User: The target is a MerR-family transcriptional regulator from Treponema, possibly just one domain of it, and the binder is a 66-residue minibinder.

Target sequence: MEKNYYNINELAVISGFTTRSLRNFISMGHLKGEKIDGIWQFTPEEIGAFLSNPNVVPGIKSKANAVVYDFMADTEKKTNRICSILDFVMEDDEAGELSEYFCNAMNNCADAVLKYEKHGKNTRIIISGPEDFVMDSINGWYKKE

Starting binder: QEELRQLKQELKKIRNIIAILLSEFVNSGNPEEKKKALKAIIKLGKEFIKIREEYEKVKKEAEKQQ

In silico complex, binder last:
């Protein structure tokens, strides 16, 4: 295992939380690390424990819903856009193919957001962006069957 | 410039992959799958930061040429 330590800005990239939220998690005892010369440092093990913490996990899961809420809250769109929630019932290997497909599709549009959730056999894709991109991405998945 | 656009697009791609892996990590009941996902998340986090540093370097050079 490498001897890499992560600072709070790097953990923000990994977790999707702001540095303010991460400092709050430290204060609450949910994120463990060591402060050296005023700089928080975290090991991979501490990061894993943080991301598995029952008090943290709900915040991680709720971030996918923000895409839908932001789409609905934007009432001044300048062009046609689609936000699609696709729920599939599938096994883990097929879910892996689905996520890989949509992740690769994102290369075709910088102005799009993709979120992925899995709960047992239920796999959810949320894809939001320009209407042609979203339609082409969804159609491409079904064309591959 | 085209190089800045490509770097920013790659940053967005990596962040999306990290988010996918993070969802798999938190929802998996299999310790070996969680371990693999965490390892991948950490590796991609390092890659993200490396590309972000390149993005800032190219952006700074482009500002000197205006």
């Amino acid at each position: 295992m490498e001897k890499n330590y992560y600072n709070i800005n790097e953990l923000a990239v990994i977790s999707g939380f702001t540095t303010r939220s991460l400092r709050n998690f430290i204060s609450m005892g949910h994120l463990k690390g060591e402060k050296i010369d005023g700089i928080w440092q975290f090991t991979p093990e501490e990061i894993g424990a943080f991301l598995s913490n029952p008090n943290v996990v709900p915040g991680i899961k709720s971030k996918a819903n923000a895409v839908v809420y932001d789409f609905m809250a934007d009432t001044e769109k300048k062009t046609n856009r689609i936000c699609s929630i696709l729920d599939f019932v599938m096994e883990d290997d097929e879910a892996g193919e689905l996520s890989e497909y949509f992740c690769n599709a994102m290369n075709n549009c910088a102005d799009a957001v993709l979120k992925y959730e899995k709960h047992g056999k239920n796999t959810r894709i949320i894809i939001s962006g320009p209407e042609d991109f979203v339609m082409d991405s969804i159609n491409g998945w079904y064309k591959k069957e | 410039q085209e190089e800045l656009r490509q770097l920013k697009q790659e940053l967005k791609k990596i962040r999306n992959i990290i988010a996918i892996l993070l969802s798999e990590f938190v929802n998996s009941g299999n310790p070996e799958e969680k371990k693999k996902a965490l390892k991948a998340i950490i590796k991609l986090g390092k890659e993200f930061i490396k590309i972000r540093e390149e993005y800032e370097k190219v952006k700074k050079e482009a500002e000197k040429q205006q």

What does the site look like?

Advisor: Binder helix 1 runs along the target helix carrying S99 and C103 and the strand from L114 to H119, also reaching target L51 and I60. Binder helix 2 faces target Y6, I14, P44 and G48. All structures and effects described here come from computation, with none measured by experiment.

User: What happens with K34->L and K46->S in binder helix 2?

Advisor: The variant is predicted to destabilize the complex. Position 34 only grazes the target, but binder K46 forms a salt bridge with target E2 and rests against Y6. Short, uncharged serine keeps neither interaction, which may explain the decline.

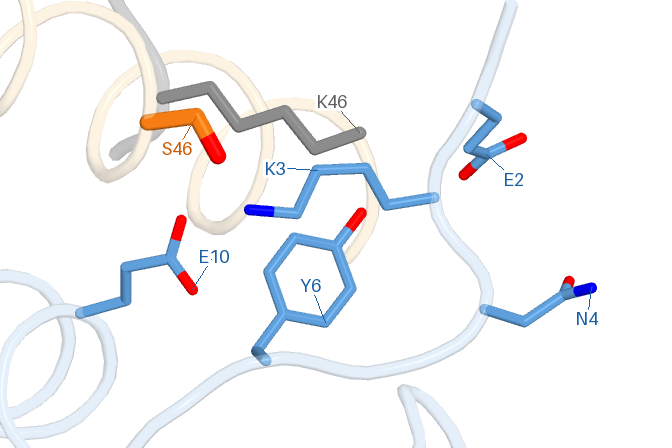
K46->S near target E2, Y6 and E10, with the old side chain gray, the new one orange and target residues blue. Throughout, dashed lines are the polar contacts of just the one model drawn; some don't hold up in repeat predictions, and the text doesn't count them.

User: And N16->F with I17->R, in helix 1?

Advisor: This pair is expected to enhance affinity and becomes the parent sequence. Binder N16 hardly reaches the target, whereas phenylalanine lies against target C103 and L114. R17 gives up isoleucine's contact with C103 and only brushes E100. Burying the ring is a plausible source of the gain, though neither substitution appears alone.

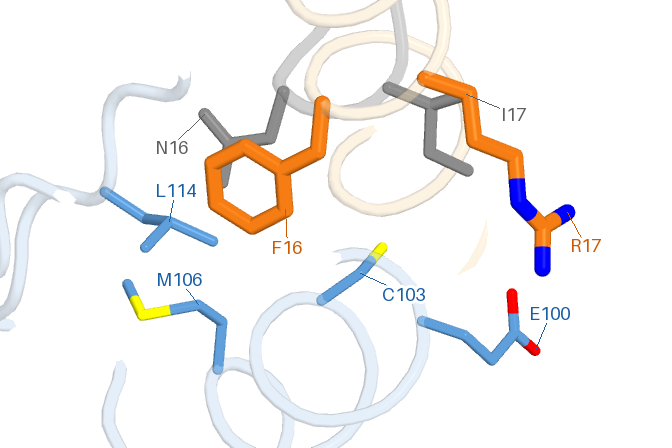
N16->F and I17->R with target E100, C103, M106 and L114.

User: How about F25->Q and I42->W?

Advisor: Together they score below the parent sequence. Binder Q25 adds a hydrogen bond to target S52 but removes an aromatic ring from G48 and L51. W42 spreads over target N4 to Y6, T43, P44 and I47, leaving I14. Broader contact may not compensate for a poorer hydrophobic fit.

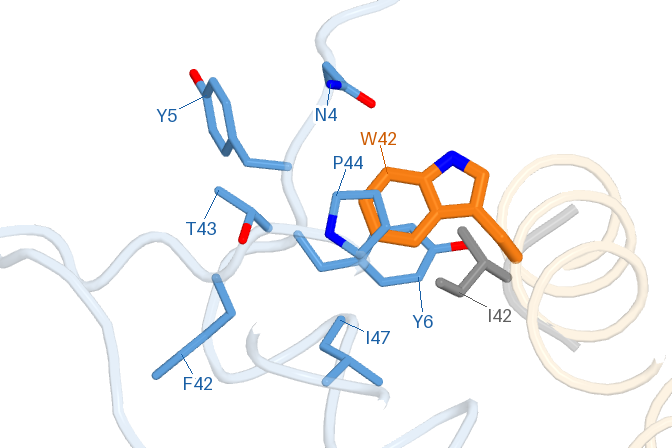
I42->W beside target Y6, P44 and I47.

User: What does L38->F do alone?

Advisor: Predicted binding is essentially unchanged, so the parent sequence stays. In helix 2, leucine touches target G48, while phenylalanine also covers P44, I47 and L51. Binder F25 loses G48 and I49 loses V13, perhaps offsetting that coverage.

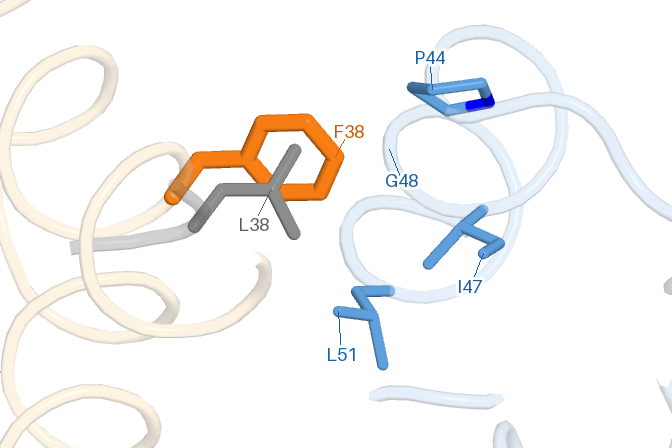
L38->F with target P44, I47, G48 and L51.

User: And L38->F combined with A19->Q and I20->V?

Advisor: That combination is predicted to boost binding, and all three carry forward. Unlike alanine, binder Q19 reaches the target strand, meeting K115 and hydrogen-bonding to the Y116 backbone. V20 keeps target Y116 and adds S99, while F38 sits as it does alone. Since F38 is neutral by itself, the helix 1 substitutions probably contribute, perhaps in concert with it.

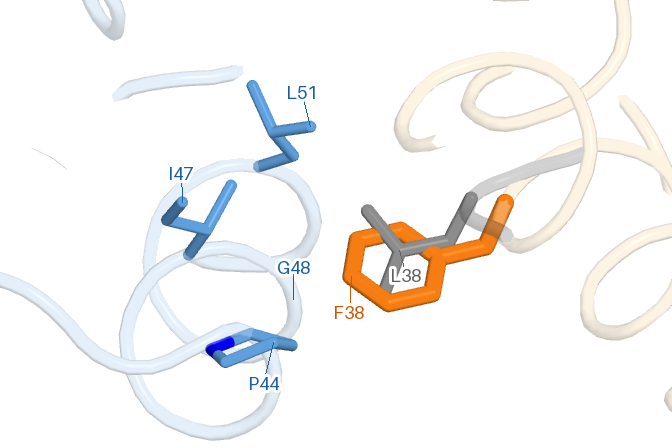
L38->F next to target P44, I47, G48 and L51.

User: What about I42->L?

Advisor: It is predicted to stabilize the complex and joins the parent sequence. Leucine keeps isoleucine's contacts with target Y6 and I47 and adds P44, while binder I41 regains target I14. The two side chains are the same size, so branching farther from the backbone apparently suits this hydrophobic patch.

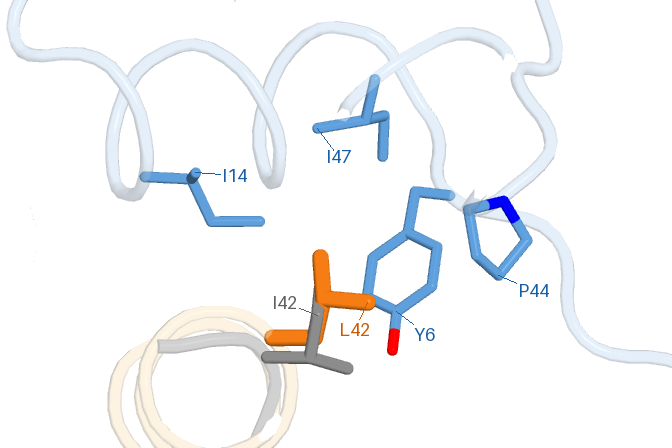
I42->L among target Y6, I14, P44 and I47.

User: Does K13->Q in helix 1 matter?

Advisor: It scores level with the parent sequence and is not kept. Binder K13 hydrogen-bonds to target N104 and N107. Glutamine keeps the N107 bond and finds the C103 backbone, so the positive charge seems dispensable.

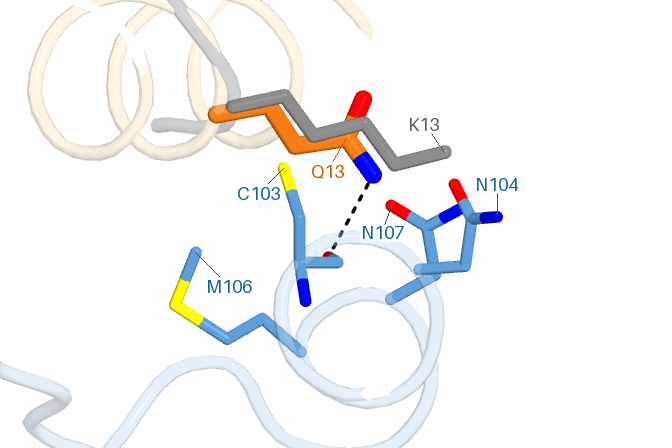
K13->Q with target C103, N104 and N107.

User: What if K13->Q comes with E33->D?

Advisor: Expected affinity stays about the same. Q13 bonds as before. In helix 2, binder E33 sits near the similarly charged target D92, and the shorter aspartate withdraws from contact. Any repulsion there seems minor.

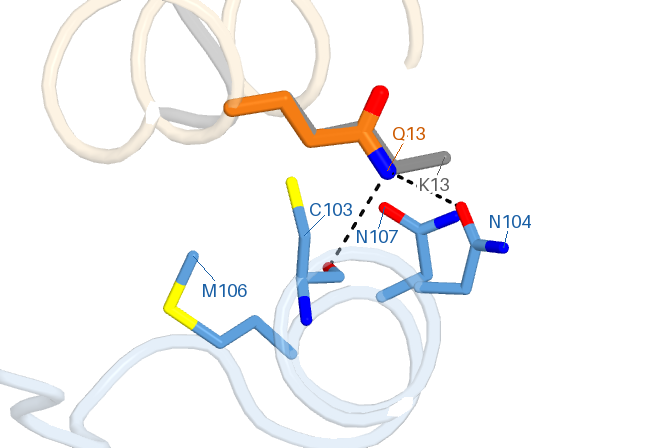
K13->Q beside target C103, M106 and N107.

User: How do V20->N and N27->V fare?

Advisor: They are predicted to impair binding. Binder N20 gains a hydrogen bond to target S99 and stays against Y116. V27 still touches target H119, but its nonpolar side chain cannot reproduce asparagine's bonds to K61 and the K118 backbone. Those losses may be the cost, as may the added polarity at 20.

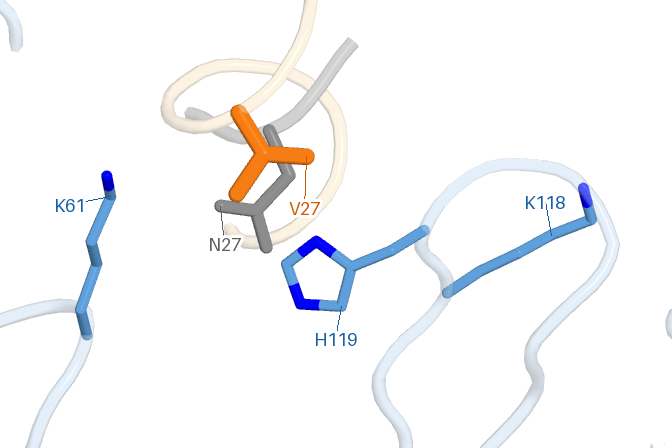
N27->V near target K61, K118 and H119.

User: What about F25->R, F38->L and L42->Y?

Advisor: This variant scores far below the parent sequence. Binder R25 abandons target L51, L38 retains only G48, and Y42 keeps Y6 without P44 or I47. Binder L22 and V26 also lose target I60. The likely cause is this broad loss of hydrophobic contact, which cannot be assigned to one substitution.

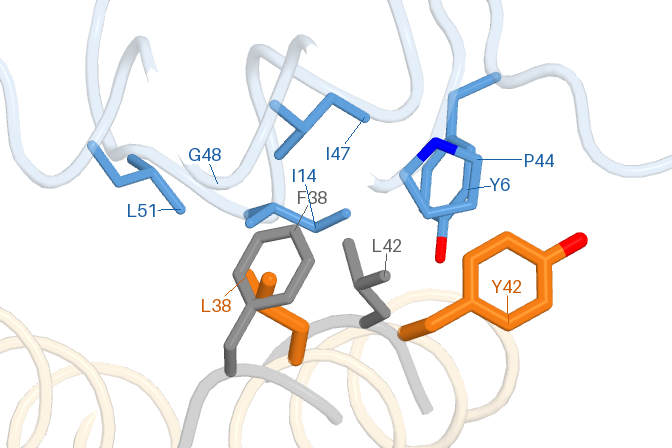
F38->L and L42->Y with target Y6, P44, I47, G48 and L51.

User: And F38->H with L42->S?

Advisor: The pair is expected to reduce affinity sharply. Binder H38 hydrogen-bonds to the target P44 backbone but leaves G48 and L51. S42 bonds to target Y6 but leaves P44 and I47. The new hydrogen bonds appear to be poor compensation for uncovering a nonpolar surface.

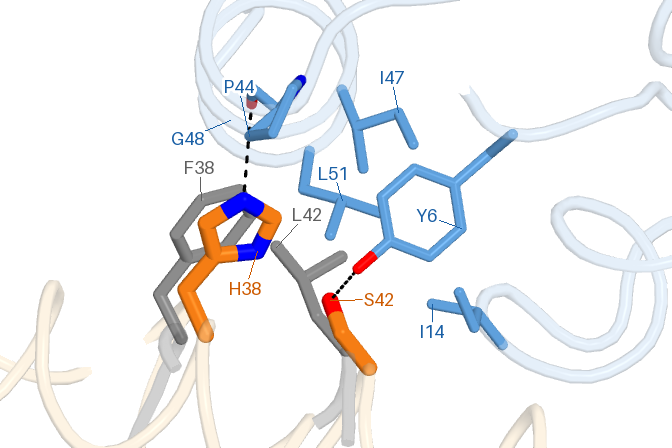
F38->H and L42->S with target Y6, P44, I47, G48 and L51.

User: What comes of Q9->E and K13->A?

Advisor: Predicted binding holds steady. In helix 1, E9 sits against target N107 more fully than glutamine does, while A13 loses lysine's hydrogen bonds to N104 and N107. Those bonds probably contribute little, unless E9 makes up for them.

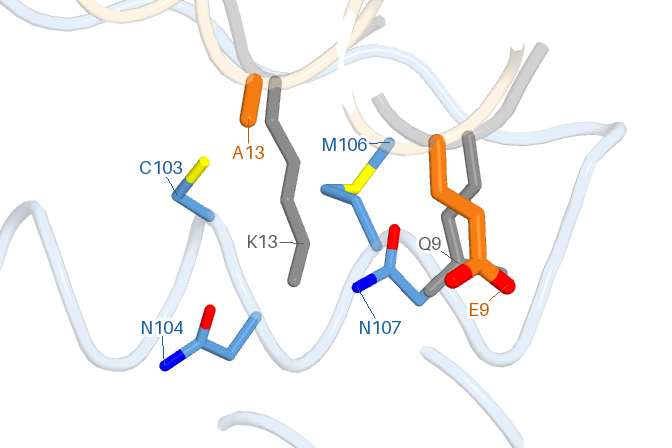
K13->A and Q9->E near target C103, N104 and N107.

User: How about E24->N and K46->R?

Advisor: They score on a par with the parent sequence. Either residue at binder position 24 merely skims the target strand. R46 preserves lysine's contacts with target Y5 and Y6 and its salt bridge, by now with E10, and adds a bond to the K3 backbone. Either long, positive side chain seems to serve.

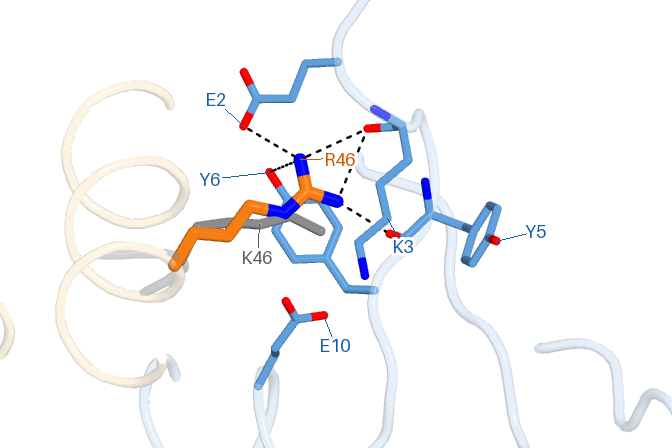
K46->R with target K3, Y5, Y6 and E10.

User: And I18->N with S23->D, both in helix 1?

Advisor: These are predicted to diminish binding. Binder N18 trades nonpolar contact with target I14 for a hydrogen bond to its backbone. D23 keeps serine's bond to the target K118 backbone but brings a negative charge against E117. Either change could be responsible.

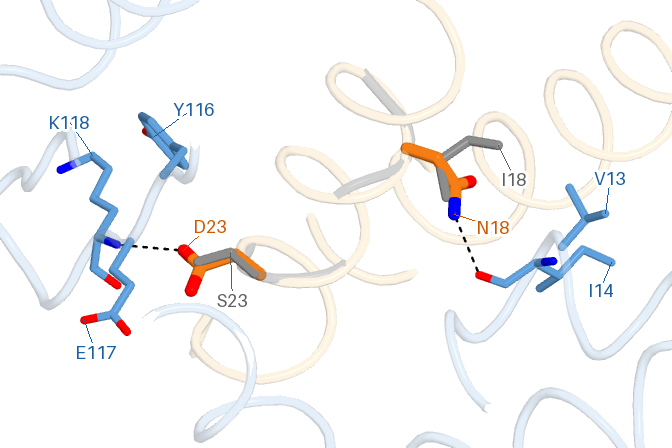
S23->D and I18->N with target I14, Y116, E117 and K118.

User: What do F48->Y and Q65->A do in helix 2?

Advisor: No clear change in affinity is expected. Tyrosine rests on target V13 just as phenylalanine does, and binder position 65 has no lasting contact either way. The added hydroxyl seems tolerated.

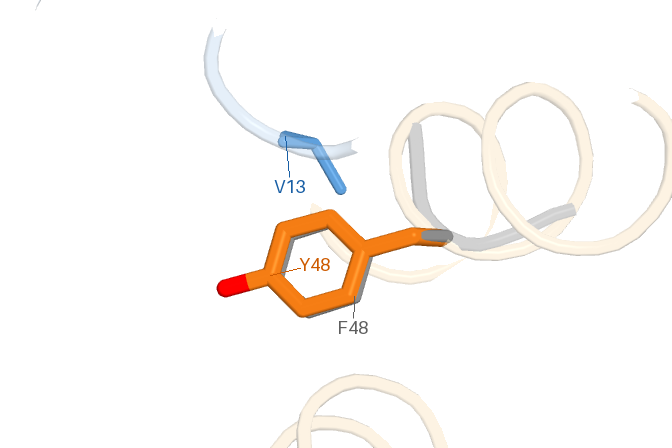
F48->Y beside target V13.

User: What about Q9->I, E33->I and K46->R?

Advisor: The variant scores about even with the parent sequence. Binder I9 meets target N107 and A110, and I33 removes the negative charge near D92. R46 keeps the salt bridge to target E10 but approaches the positive K3. Small effects may be cancelling.

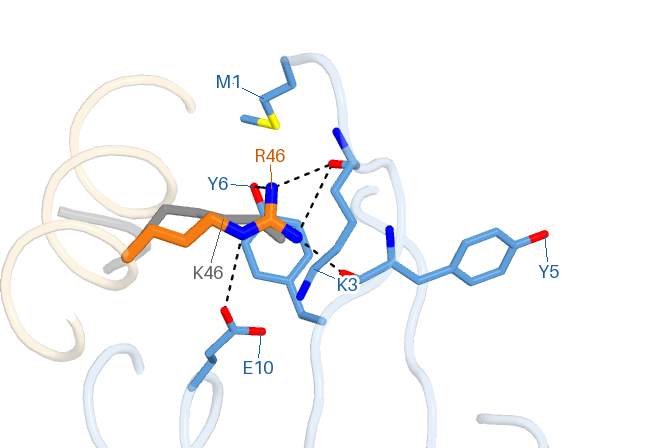
K46->R near target K3, Y5, Y6 and E10.

User: How do S23->F and L42->V turn out?

Advisor: They are predicted to destabilize the complex severely. Binder F23 contacts target K61 and Y116 to K118 but forfeits serine's backbone hydrogen bond, and its bulk may displace helix 1, where K12, K13 and I18 lose contacts. The shorter V42 keeps target Y6 but misses P44 and I47. Both could contribute.

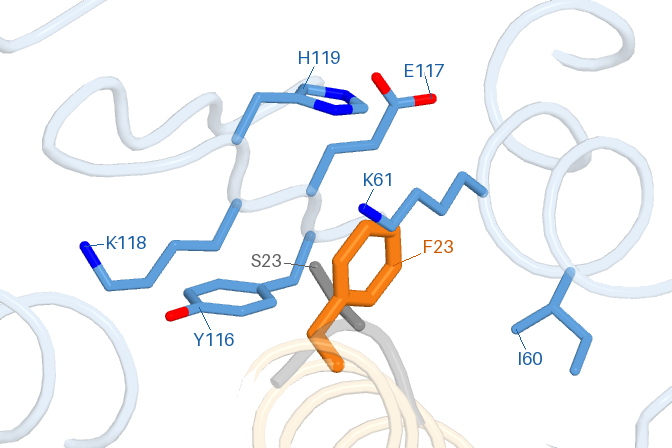
S23->F with target K61, Y116, E117 and K118.

User: And V26->L with I41->L?

Advisor: This pair is predicted to improve binding and is carried forward. In helix 1, L26 touches target I60, whereas valine also touches V57 and K61. In helix 2, L41 keeps target I14. Binder I49 gains target N9, while F38 loses L51. These contacts do not explain the gain, though leucine's greater preference for helices might help.

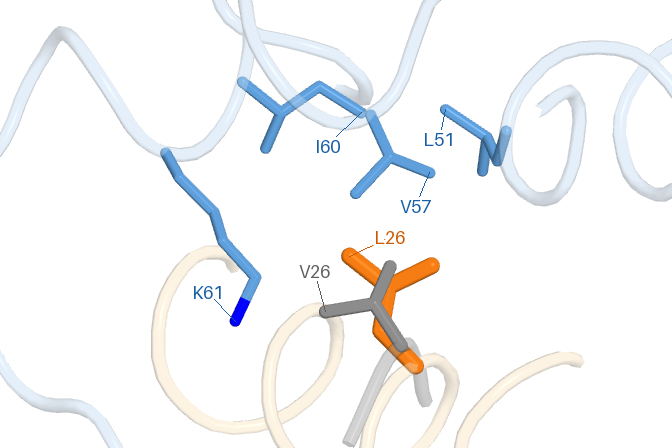
V26->L with target L51, V57, I60 and K61.

User: Which design is best overall?

Advisor: The one carrying N16->F, I17->R, A19->Q, I20->V, V26->L, L38->F, I41->L and I42->L. It scores far above the start, and its interface is predicted with confidence.

Final binder: QEELRQLKQELKKIRFRIQVLLSEFLNSGNPEEKKKAFKALLKLGKEFIKIREEYEKVKKEAEKQQ

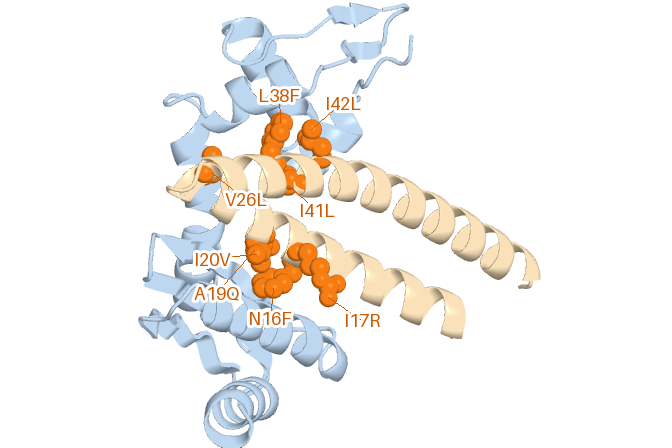
The whole final complex, with the target pale blue, the binder pale orange and side chains that differ from the start as orange spheres.

User: So what does this target want from a binder?

Advisor: The predictions favor well-fitted hydrophobic side chains on both binder helices. In helix 2, the clearest preference is leucine at 42, against target Y6, P44 and I47, accompanied by F38 over P44 to G48 and L41 on I14. In helix 1, the favored design places F16 between target C103 and the strand, and V20 on Y116. Its I18, L22, F25 and L26 cover target I14, L51 and I60.

Polar residues are favored at particular spots: Q19 along the target strand, small S23 and N27 bonding to the K118 backbone, and lysine or arginine at 46 near E10. Binder R17 also pairs with target E100 in the final model. Binder positions 9, 13, 24, 33 and 65 appear tolerant.

The predictions argue against polar replacements at binder positions 18, 25 and 38, bulk or negative charge at 23, valine at 27, serine at 46, and smaller or aromatic residues at 42, though these all come from combined substitutions. Above all, they discourage trading a snug nonpolar contact for an extra hydrogen bond.